Biochemist: What stands out at this site is an aspartate on a strand, with a leucine and a glutamine nearby and a cluster of basic residues farther along. The target is a PAS domain-containing protein from Nitrobacteraceae, and the binder is a 66-residue helical miniprotein. Here are both chains.
Target sequence: MGSEPKPKAPSKAKRRRKPPEEFVDYIIWIESWDWSYSLSLNTDRRAVDPYHEFRHLQISGRLLHPKGLKTDRVEITLLPSYDLLPSAGKKRQPRCVGSLDVHDDRIAGLVSIPMDALPPILQMLMKGHFRIVEMRGARFRYHQALCNSFRLEMKLDKDDLPVGVELPR
Starting binder: MEYTKEELIELIAEKLKDYDDEDVIKEVLSGMSPAMLEQLLQMLEDSPDNAQDVVSFLDRVKKRSR

Structural biologist: The aspartate is target Asp101. In the starting model, binder Ser33, in the loop before helix 3, hydrogen-bonds to it. Helix 3 then runs past target Leu110 towards Arg92 and Arg95, while helix 4 lies along Phe54, Thr77 and Leu79. All of this, structures and effects alike, is computed; no experiment has tested any of it.

Biochemist: Take Q39N on helix 3 together with D49R at the start of helix 4.

Structural biologist: Gln39 lies against target Cys96, Gly98 and Leu110 and hydrogen-bonds to Ser99 and nearby backbone. Asp49 rests on Tyr82. The paired variant is expected to help, so it becomes the parent. Asn39 keeps its bonds to Ser99 and the Leu110 backbone and now touches Ser99 too; Arg49 still covers Tyr82. A shorter amide may simply fit well here, but the two swaps aren't separated.

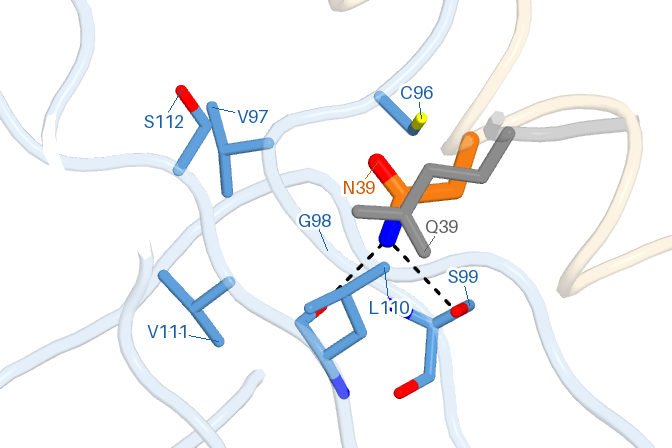
Q39N in close-up, with the old side chain gray, the new one orange and target residues including Cys96, Ser99 and Leu110 blue. Throughout, dashed lines are the polar contacts of just the one model drawn; the discussion ignores those that don't recur across predictions.

Biochemist: Next, E2D near the N-terminus, with D46E towards the end of helix 3.

Structural biologist: In the parent, Glu2 forms a salt bridge with target Arg95, and Asp46 only grazes Asp83, Leu84 and Leu85. This variant is expected to make little difference, and the parent stays. Asp2 loses the bridge, while Glu46 gains a hydrogen bond to Ser81 and contact with Leu84. Those changes may offset each other.

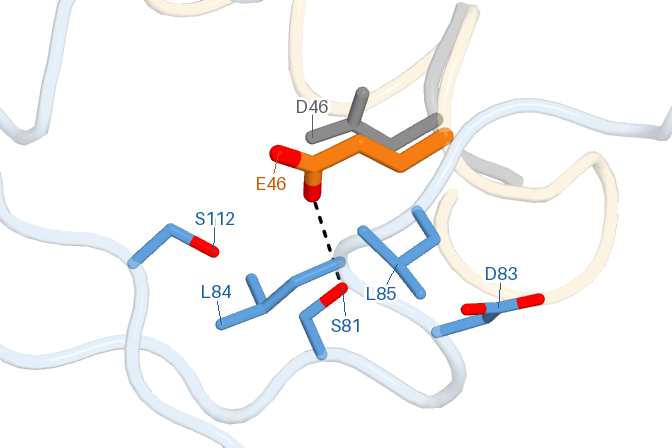
D46E in close-up, with target Ser81, Asp83, Leu84, Leu85 and Ser112.

Biochemist: What about A35M, early in helix 3, with R64K near the end of helix 4?

Structural biologist: Ala35 touches target Gln144 and Leu146 and bonds to Gln144 through its backbone. Arg64 pairs with Glu75, though it sits near the like-charged Arg106. Together the swaps are expected to hurt, so neither is kept. Met35 adds contact with Ala145, and Lys64 keeps the Glu75 bridge. Ser33 loses its packing against Asp101, but the contacts don't really account for the result.

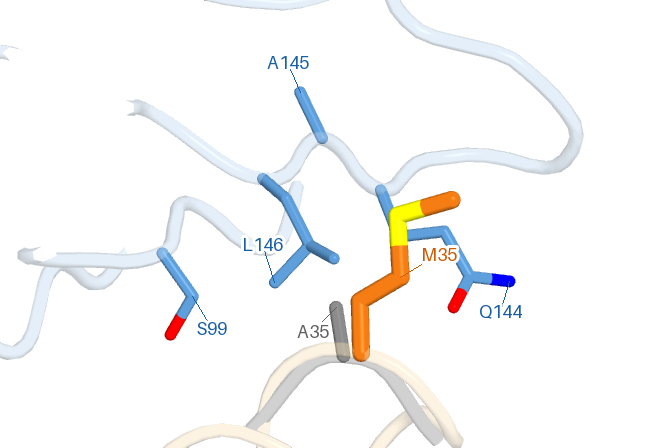
A35M in close-up, with target Ser99, Gln144, Ala145 and Leu146.

Biochemist: Then P34F, at the start of helix 3, and Q52N on helix 4.

Structural biologist: Pro34 leans on target Gln144, and Gln52 on His52. The forecast is essentially level, and the parent is unchanged. Phe34 trades its side-chain contact for a backbone hydrogen bond to the same glutamine, and Asn52 still reaches His52. With both partners retained, a flat result is plausible.

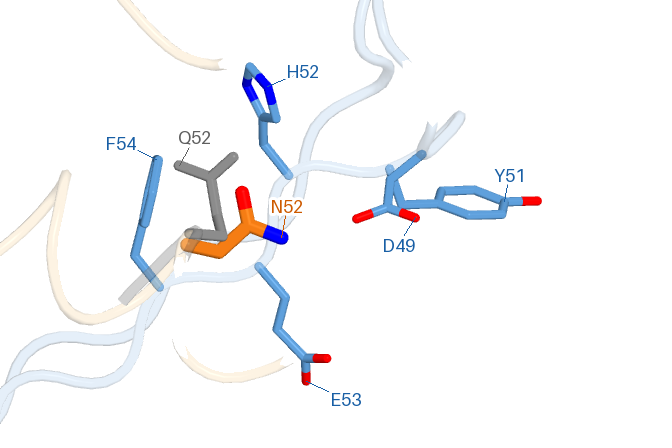
Q52N in close-up, with target residues including Tyr51, His52 and Phe54.

Biochemist: Now a single swap, M36R, on helix 3.

Structural biologist: Met36 rests against target Leu110. Replacing it is expected to hurt, and the parent keeps its methionine. Arg36 does form a salt bridge with Asp101 and a hydrogen bond to Ser99, but it leaves Leu110. The whole binder also settles differently, and Ser33 loses Asp101. The new charge pair probably doesn't repay the lost greasy contact and the disturbed fit.

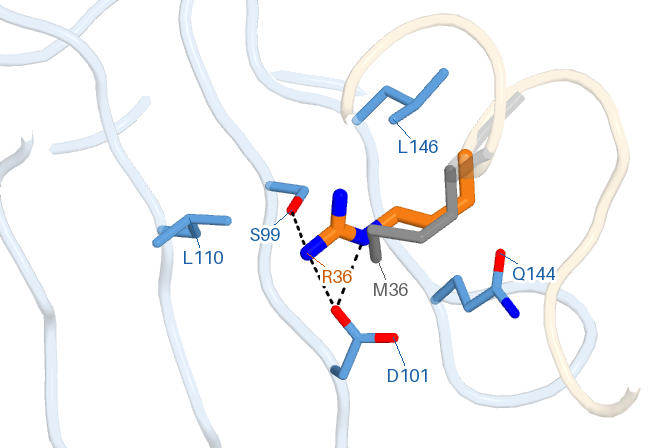
M36R with the old binder laid onto the new pose, showing target Ser99, Asp101, Leu110, Gln144 and Leu146.

Biochemist: E2P comes with D18E, in the loop before helix 2.

Structural biologist: Glu2 bridges to target Arg95; Asp18 just brushes Arg46 and Ala47. No real change is expected, and the parent carries on. Pro2 and Glu18 both end up without steady contacts, and Glu45 loses its bridge to Arg92, while Ser47 gains Tyr82. The bridge from Glu2 is probably worth little at such a loose end of the chain.

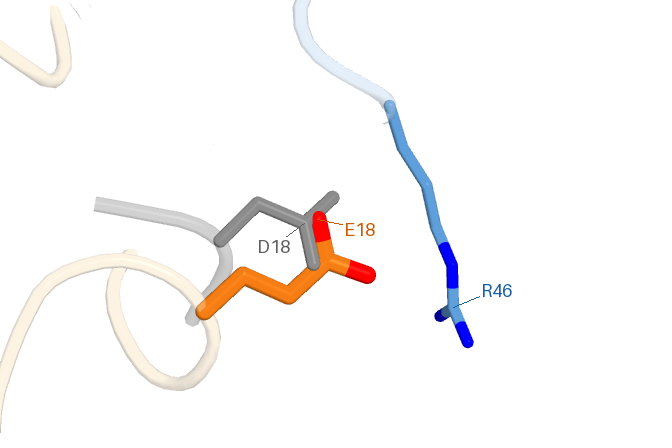
D18E in close-up, with target Arg46.

Biochemist: E38I, alone, on helix 3.

Structural biologist: Glu38 forms salt bridges with target Arg92 and Arg95 and also lies against Arg95 and Leu146. This swap is expected to help, and the variant becomes the parent. Ile38 gives up the bridges but keeps its contact with Arg95 and Leu146, and Ser47 picks up Tyr82 and Asp83. A greasy side chain likely suits Leu146 better than a charged one.

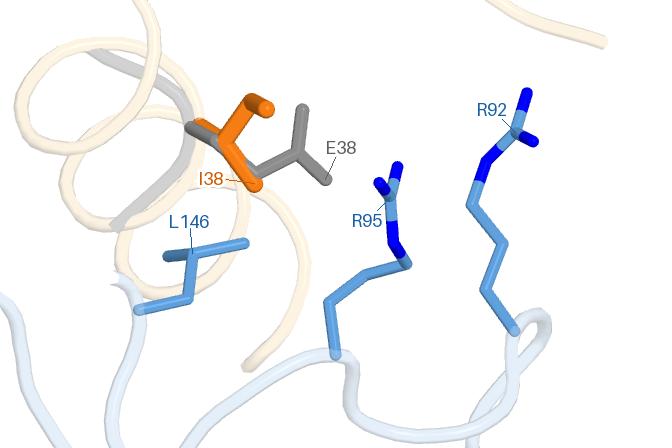
E38I in close-up, with target Arg92, Arg95 and Leu146.

Biochemist: In that new background, D46E by itself?

Structural biologist: Asp46 now has a salt bridge with target Lys90. Lengthening it is expected to hurt, and the aspartate stays. Glu46 loses Lys90 and only skims Asp83, Leu84 and Leu85, while Ser47 and Asn50 slip off Tyr82. The missing charge pair is the likeliest reason; in the earlier background, Asp46 had no such bridge to lose.

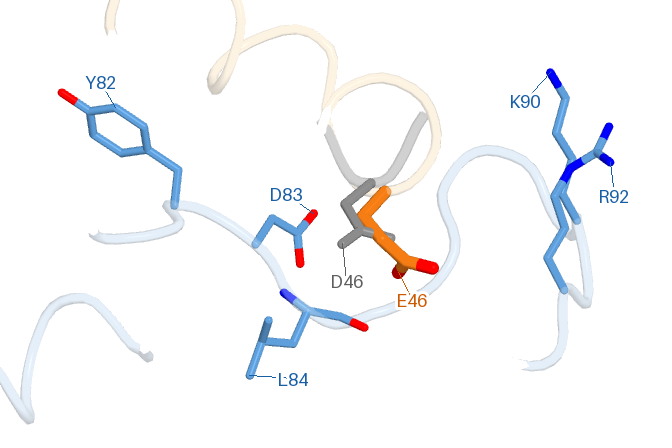
D46E in close-up, with target Tyr82, Asp83, Leu84, Lys90 and Arg92.

Biochemist: S33D and N39Q, one in the loop facing Asp101 and the other on helix 3.

Structural biologist: Ser33 hydrogen-bonds to target Asp101 with both backbone and side chain. Asn39 bonds to Ser99 and the Leu110 backbone. This pair is expected to hurt badly, and the parent stands. Gln39 actually gains hydrogen bonds, including one to Ser112, whereas Asp33 loses its bonds to Asp101 and sits beside it with the same negative charge. That repulsion is a likely cause, though the share due to Gln39 remains open.

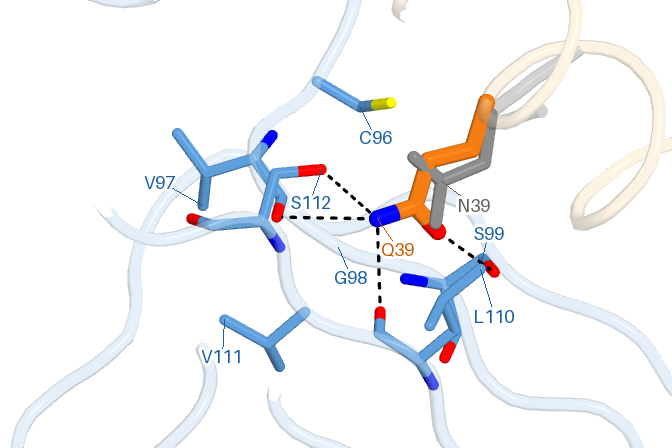
N39Q in close-up, with target residues including Cys96, Ser99, Leu110 and Ser112.

Biochemist: D46N with F57K, the second in the middle of helix 4.

Structural biologist: Asp46 bridges to target Lys90, and Phe57 fills the space against Thr77, Leu79 and Leu110. A large loss is expected, so both original residues remain. Asn46 has no charge to pair with Lys90. Lys57 hydrogen-bonds to Thr77 but abandons both leucines. Either change could contribute, since a charged lysine is a poor substitute for an aromatic ring among greasy neighbours.

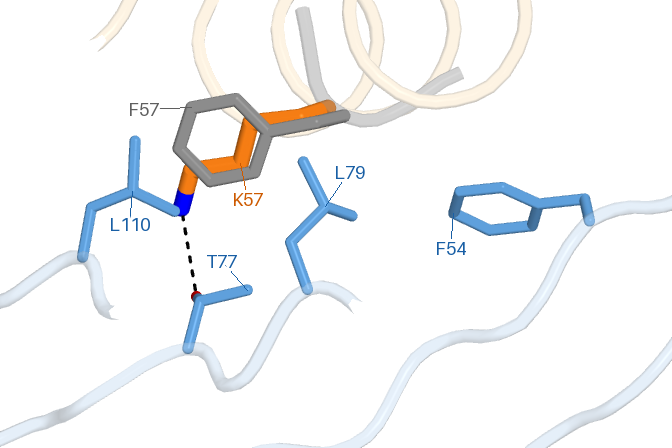
F57K in close-up, with target Phe54, Thr77, Leu79 and Leu110.

Biochemist: D18N in the loop and D53T on helix 4.

Structural biologist: Asp18 merely brushes target Arg46, and Asp53 lies against Phe54. The variant is expected to help and becomes the parent. Asn18 makes only fleeting contact with Val48. Thr53 keeps Phe54 and adds Leu79, while Phe57 gains Phe54 and Arg60 a hydrogen bond to His56. An uncharged side chain with a methyl group probably sits more easily beside Phe54 and Leu79, although D18N isn't ruled out as a contributor.

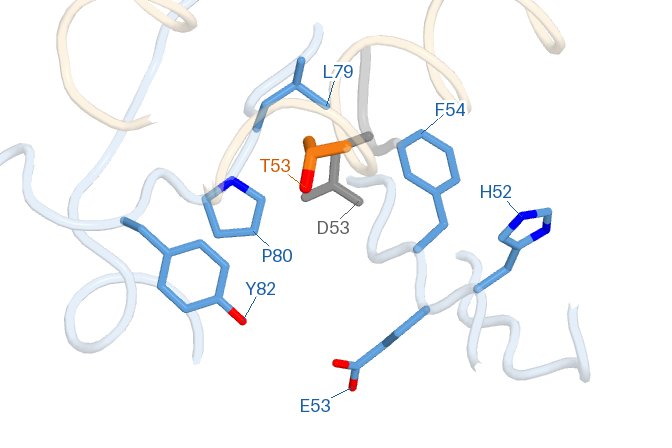
D53T in close-up, with target residues including Phe54, Leu79, Pro80 and Tyr82.

Biochemist: E2D returns, this time with M36R.

Structural biologist: Glu2 has no steady contact in this parent, and Met36 sits on target Leu110. The pair is expected to hurt badly, leaving the parent in place. Asp2 is as idle as Glu2. Arg36 again reaches Asp101 and Ser99 and leaves Leu110, the binder shifts, and Ser33 loses Asp101 and Gln144. The disturbed fit around helix 3 probably outweighs the new bridge.

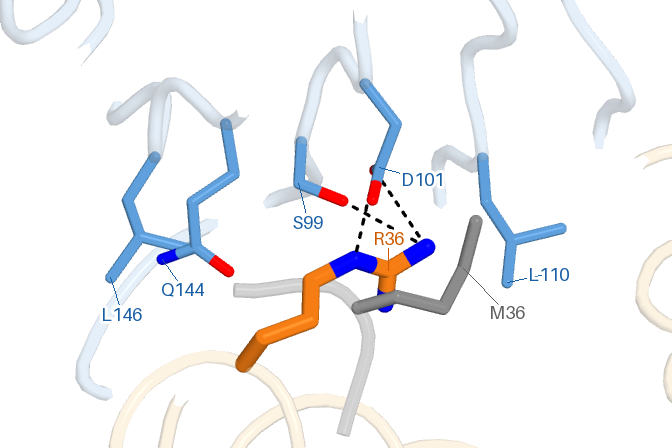
M36R in close-up, with target Ser99, Asp101, Leu110, Gln144 and Leu146.

Biochemist: And M36R paired with R60L on helix 4?

Structural biologist: Met36 covers target Leu110, while Arg60 touches and hydrogen-bonds to His56. Here the expected effect is about nil, and the parent stays as it is. Arg36 bridges to Asp101 yet still touches Leu110, and the binder keeps its placement. Leu60 retains contact with His56 but not the hydrogen bond. Holding on to Leu110 may be what spares this version; why R60L should go with that isn't clear from the contacts.

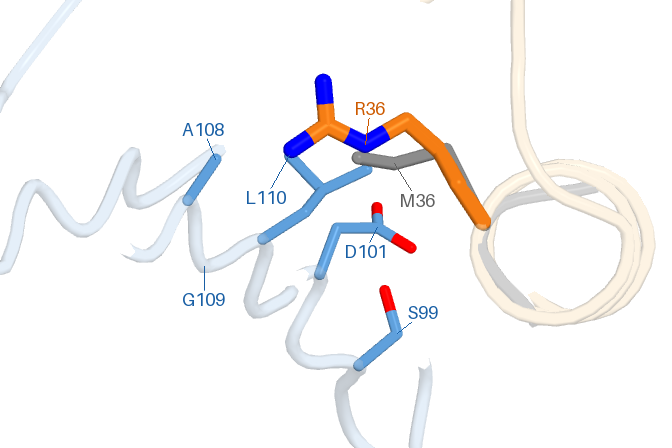
M36R in close-up, with target residues including Ser99, Asp101 and Leu110.

Biochemist: I25V, on helix 2, joins M36R.

Structural biologist: Ile25 has no steady contact with the target, and Met36 has Leu110. A large loss is expected, and nothing is carried forward. Val25 remains out of contact. Arg36 swaps Leu110 for Asp101 and Ser99, the binder moves, and Ser33 comes away from Asp101 and Gln144. The likely reason is the same trade of greasy contact for charge, though a part played by Val25 inside the binder can't be excluded.

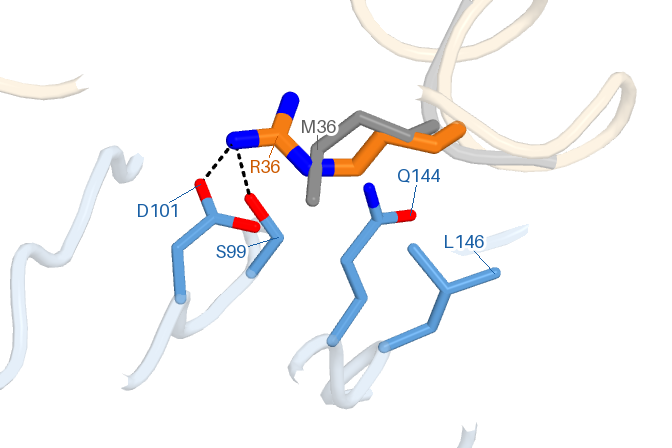
M36R with the old binder laid onto the new pose, showing target Ser99, Asp101, Gln144 and Leu146.

Biochemist: N39E and E45D, both on helix 3.

Structural biologist: Asn39 bonds to target Ser99 and the Leu110 backbone, and Glu45 bridges to Arg92. The pair is expected to hurt badly, so the parent holds. Asp45 keeps its bridge. Glu39 even finds extra backbone bonds, at Val111 and Ser112, but Ser33, Pro34 and Ile38 each lose a contact. A negative charge may cost more to bury beside Leu110 than a neutral amide does, though the swaps come together.

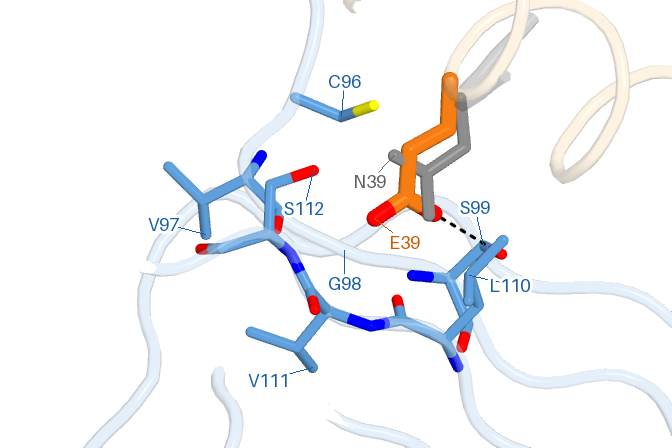
N39E in close-up, with target residues including Cys96, Ser99, Leu110, Val111 and Ser112.

Biochemist: M32F and S33G sit side by side in the loop before helix 3.

Structural biologist: Met32 has no steady contact, and Ser33 hydrogen-bonds to target Asp101 and touches Gln144. Hardly any change is expected, and the parent remains. Phe32 finds His103, and Gly33 still bonds to Asp101 through its backbone. The aromatic contact may make up for the lost serine side chain.

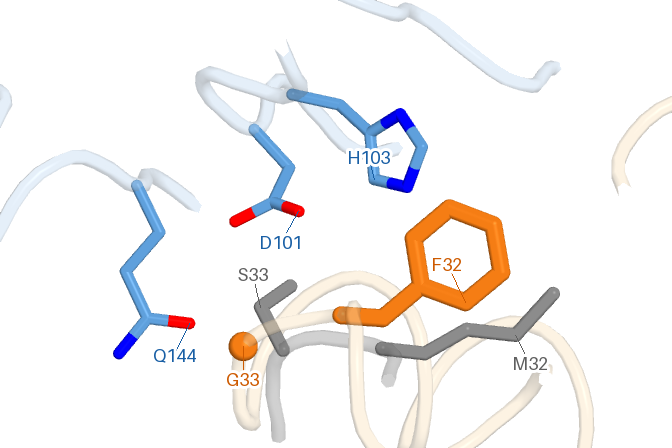
S33G and M32F in close-up, with target Asp101, His103 and Gln144.

Biochemist: M32F again, now with M36R.

Structural biologist: Met32 is still idle, and Met36 still covers target Leu110. This variant is expected to hurt badly, and the parent is retained. Phe32 only grazes Asp101 and Gln144 rather than settling on His103. Arg36 takes up Asp101 and Ser99, the binder shifts off its old footing, and Ser33 exchanges Asp101 for a backbone bond to Gln144. Losing Leu110 again looks costly.

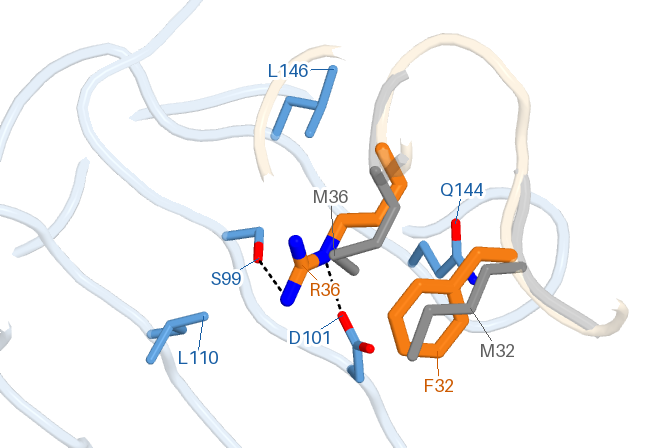
M36R and M32F with the old binder laid onto the new pose, showing target residues including Ser99, Asp101, Leu110 and Gln144.

Biochemist: S33G with S47D, in the loop between helices 3 and 4.

Structural biologist: Ser33 bonds to target Asp101; Ser47 bonds to Asp83 and rests on Tyr82. Together the swaps are expected to hurt, and the parent keeps both serines. Gly33 only skims Asp101 and Gln144. Asp47 holds Tyr82 but loses Asp83, plausibly because two acids repel. Thr53 and Phe57 also lose Phe54, and the blame can't be divided cleanly.

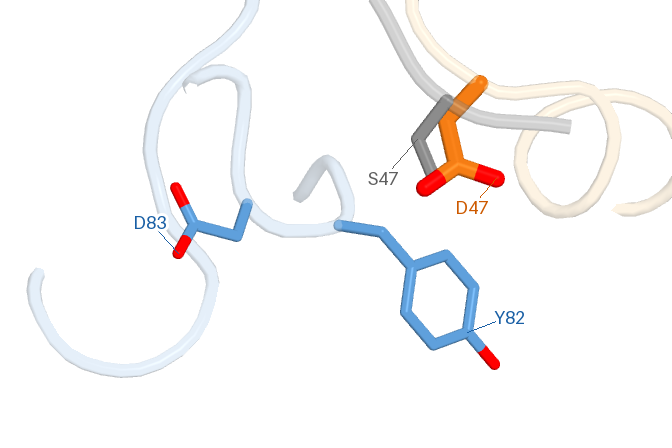
S47D in close-up, with target Tyr82 and Asp83.

Biochemist: S33G and M36R together?

Structural biologist: Ser33 holds target Asp101, and Met36 holds Leu110. A large loss is expected, so the parent is not replaced. Arg36 bridges to Asp101, but Gly33 barely meets Gln144, the binder moves, and Ser47 loses Tyr82 and Asp83. One charge pair seems unable to stand in for the contacts given up.

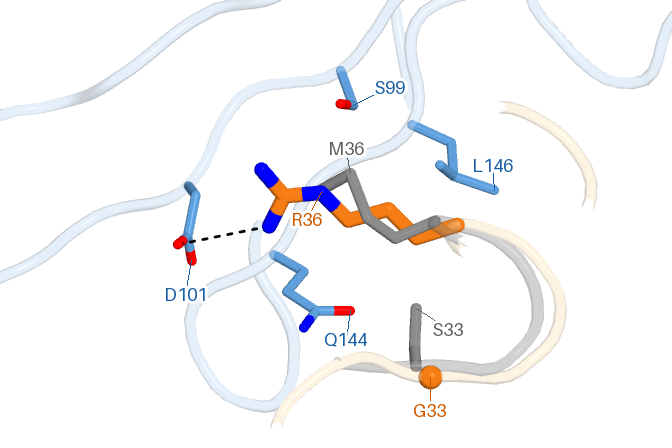
M36R and S33G with the old binder laid onto the new pose, showing target Ser99, Asp101, Gln144 and Leu146.

Biochemist: Which design comes out on top overall?

Structural biologist: The parent that arises with D18N and D53T. It carries Q39N, D49R, E38I, D18N and D53T, and is predicted to be far better than the start.
Final binder: MEYTKEELIELIAEKLKNYDDEDVIKEVLSGMSPAMLINLLQMLEDSPRNAQTVVSFLDRVKKRSR

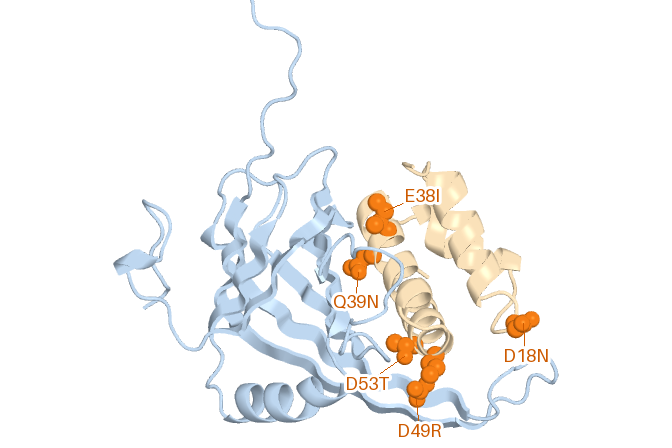
The whole final complex, with the target pale blue, the binder pale orange and the side chains that differ from the start shown as orange spheres.

Biochemist: So what does this target want from a binder?

Structural biologist: The predictions favor a greasy core with polar contacts around it. Binder positions 36 and 57 should offer hydrophobic side chains to target Leu110, with Phe57 also covering Thr77 and Leu79. Arg36 is expected to hurt alone and in most pairings; beside R60L it is merely neutral, and there it keeps Leu110. Position 38 favors isoleucine against Leu146 and Arg95, the clearest gain because it is tested alone.

Position 39 favors a small neutral amide near Ser99. Both Gln39 and Glu39 appear in poor pairs despite ample hydrogen bonds, so counting bonds is a weak guide, and neither swap is isolated. Position 46 favors aspartate, within reach of Lys90, once Ile38 is in place. Position 53 seems to favor threonine against Phe54 and Leu79, with the caveat that it arrives alongside D18N. Arg49 likewise arrives with Asn39.

Near target Asp101 and Asp83, the predictions favor small polar residues such as Ser33 and Ser47 and advise against adding acids, though both aspartate swaps are tested only in pairs. Gly33 is tolerated in one pairing, so the serine side chain may not be essential. Position 2 seems to matter little. The broader lesson is that a new salt bridge is expected to pay only if the binder keeps its greasy contacts and its placement.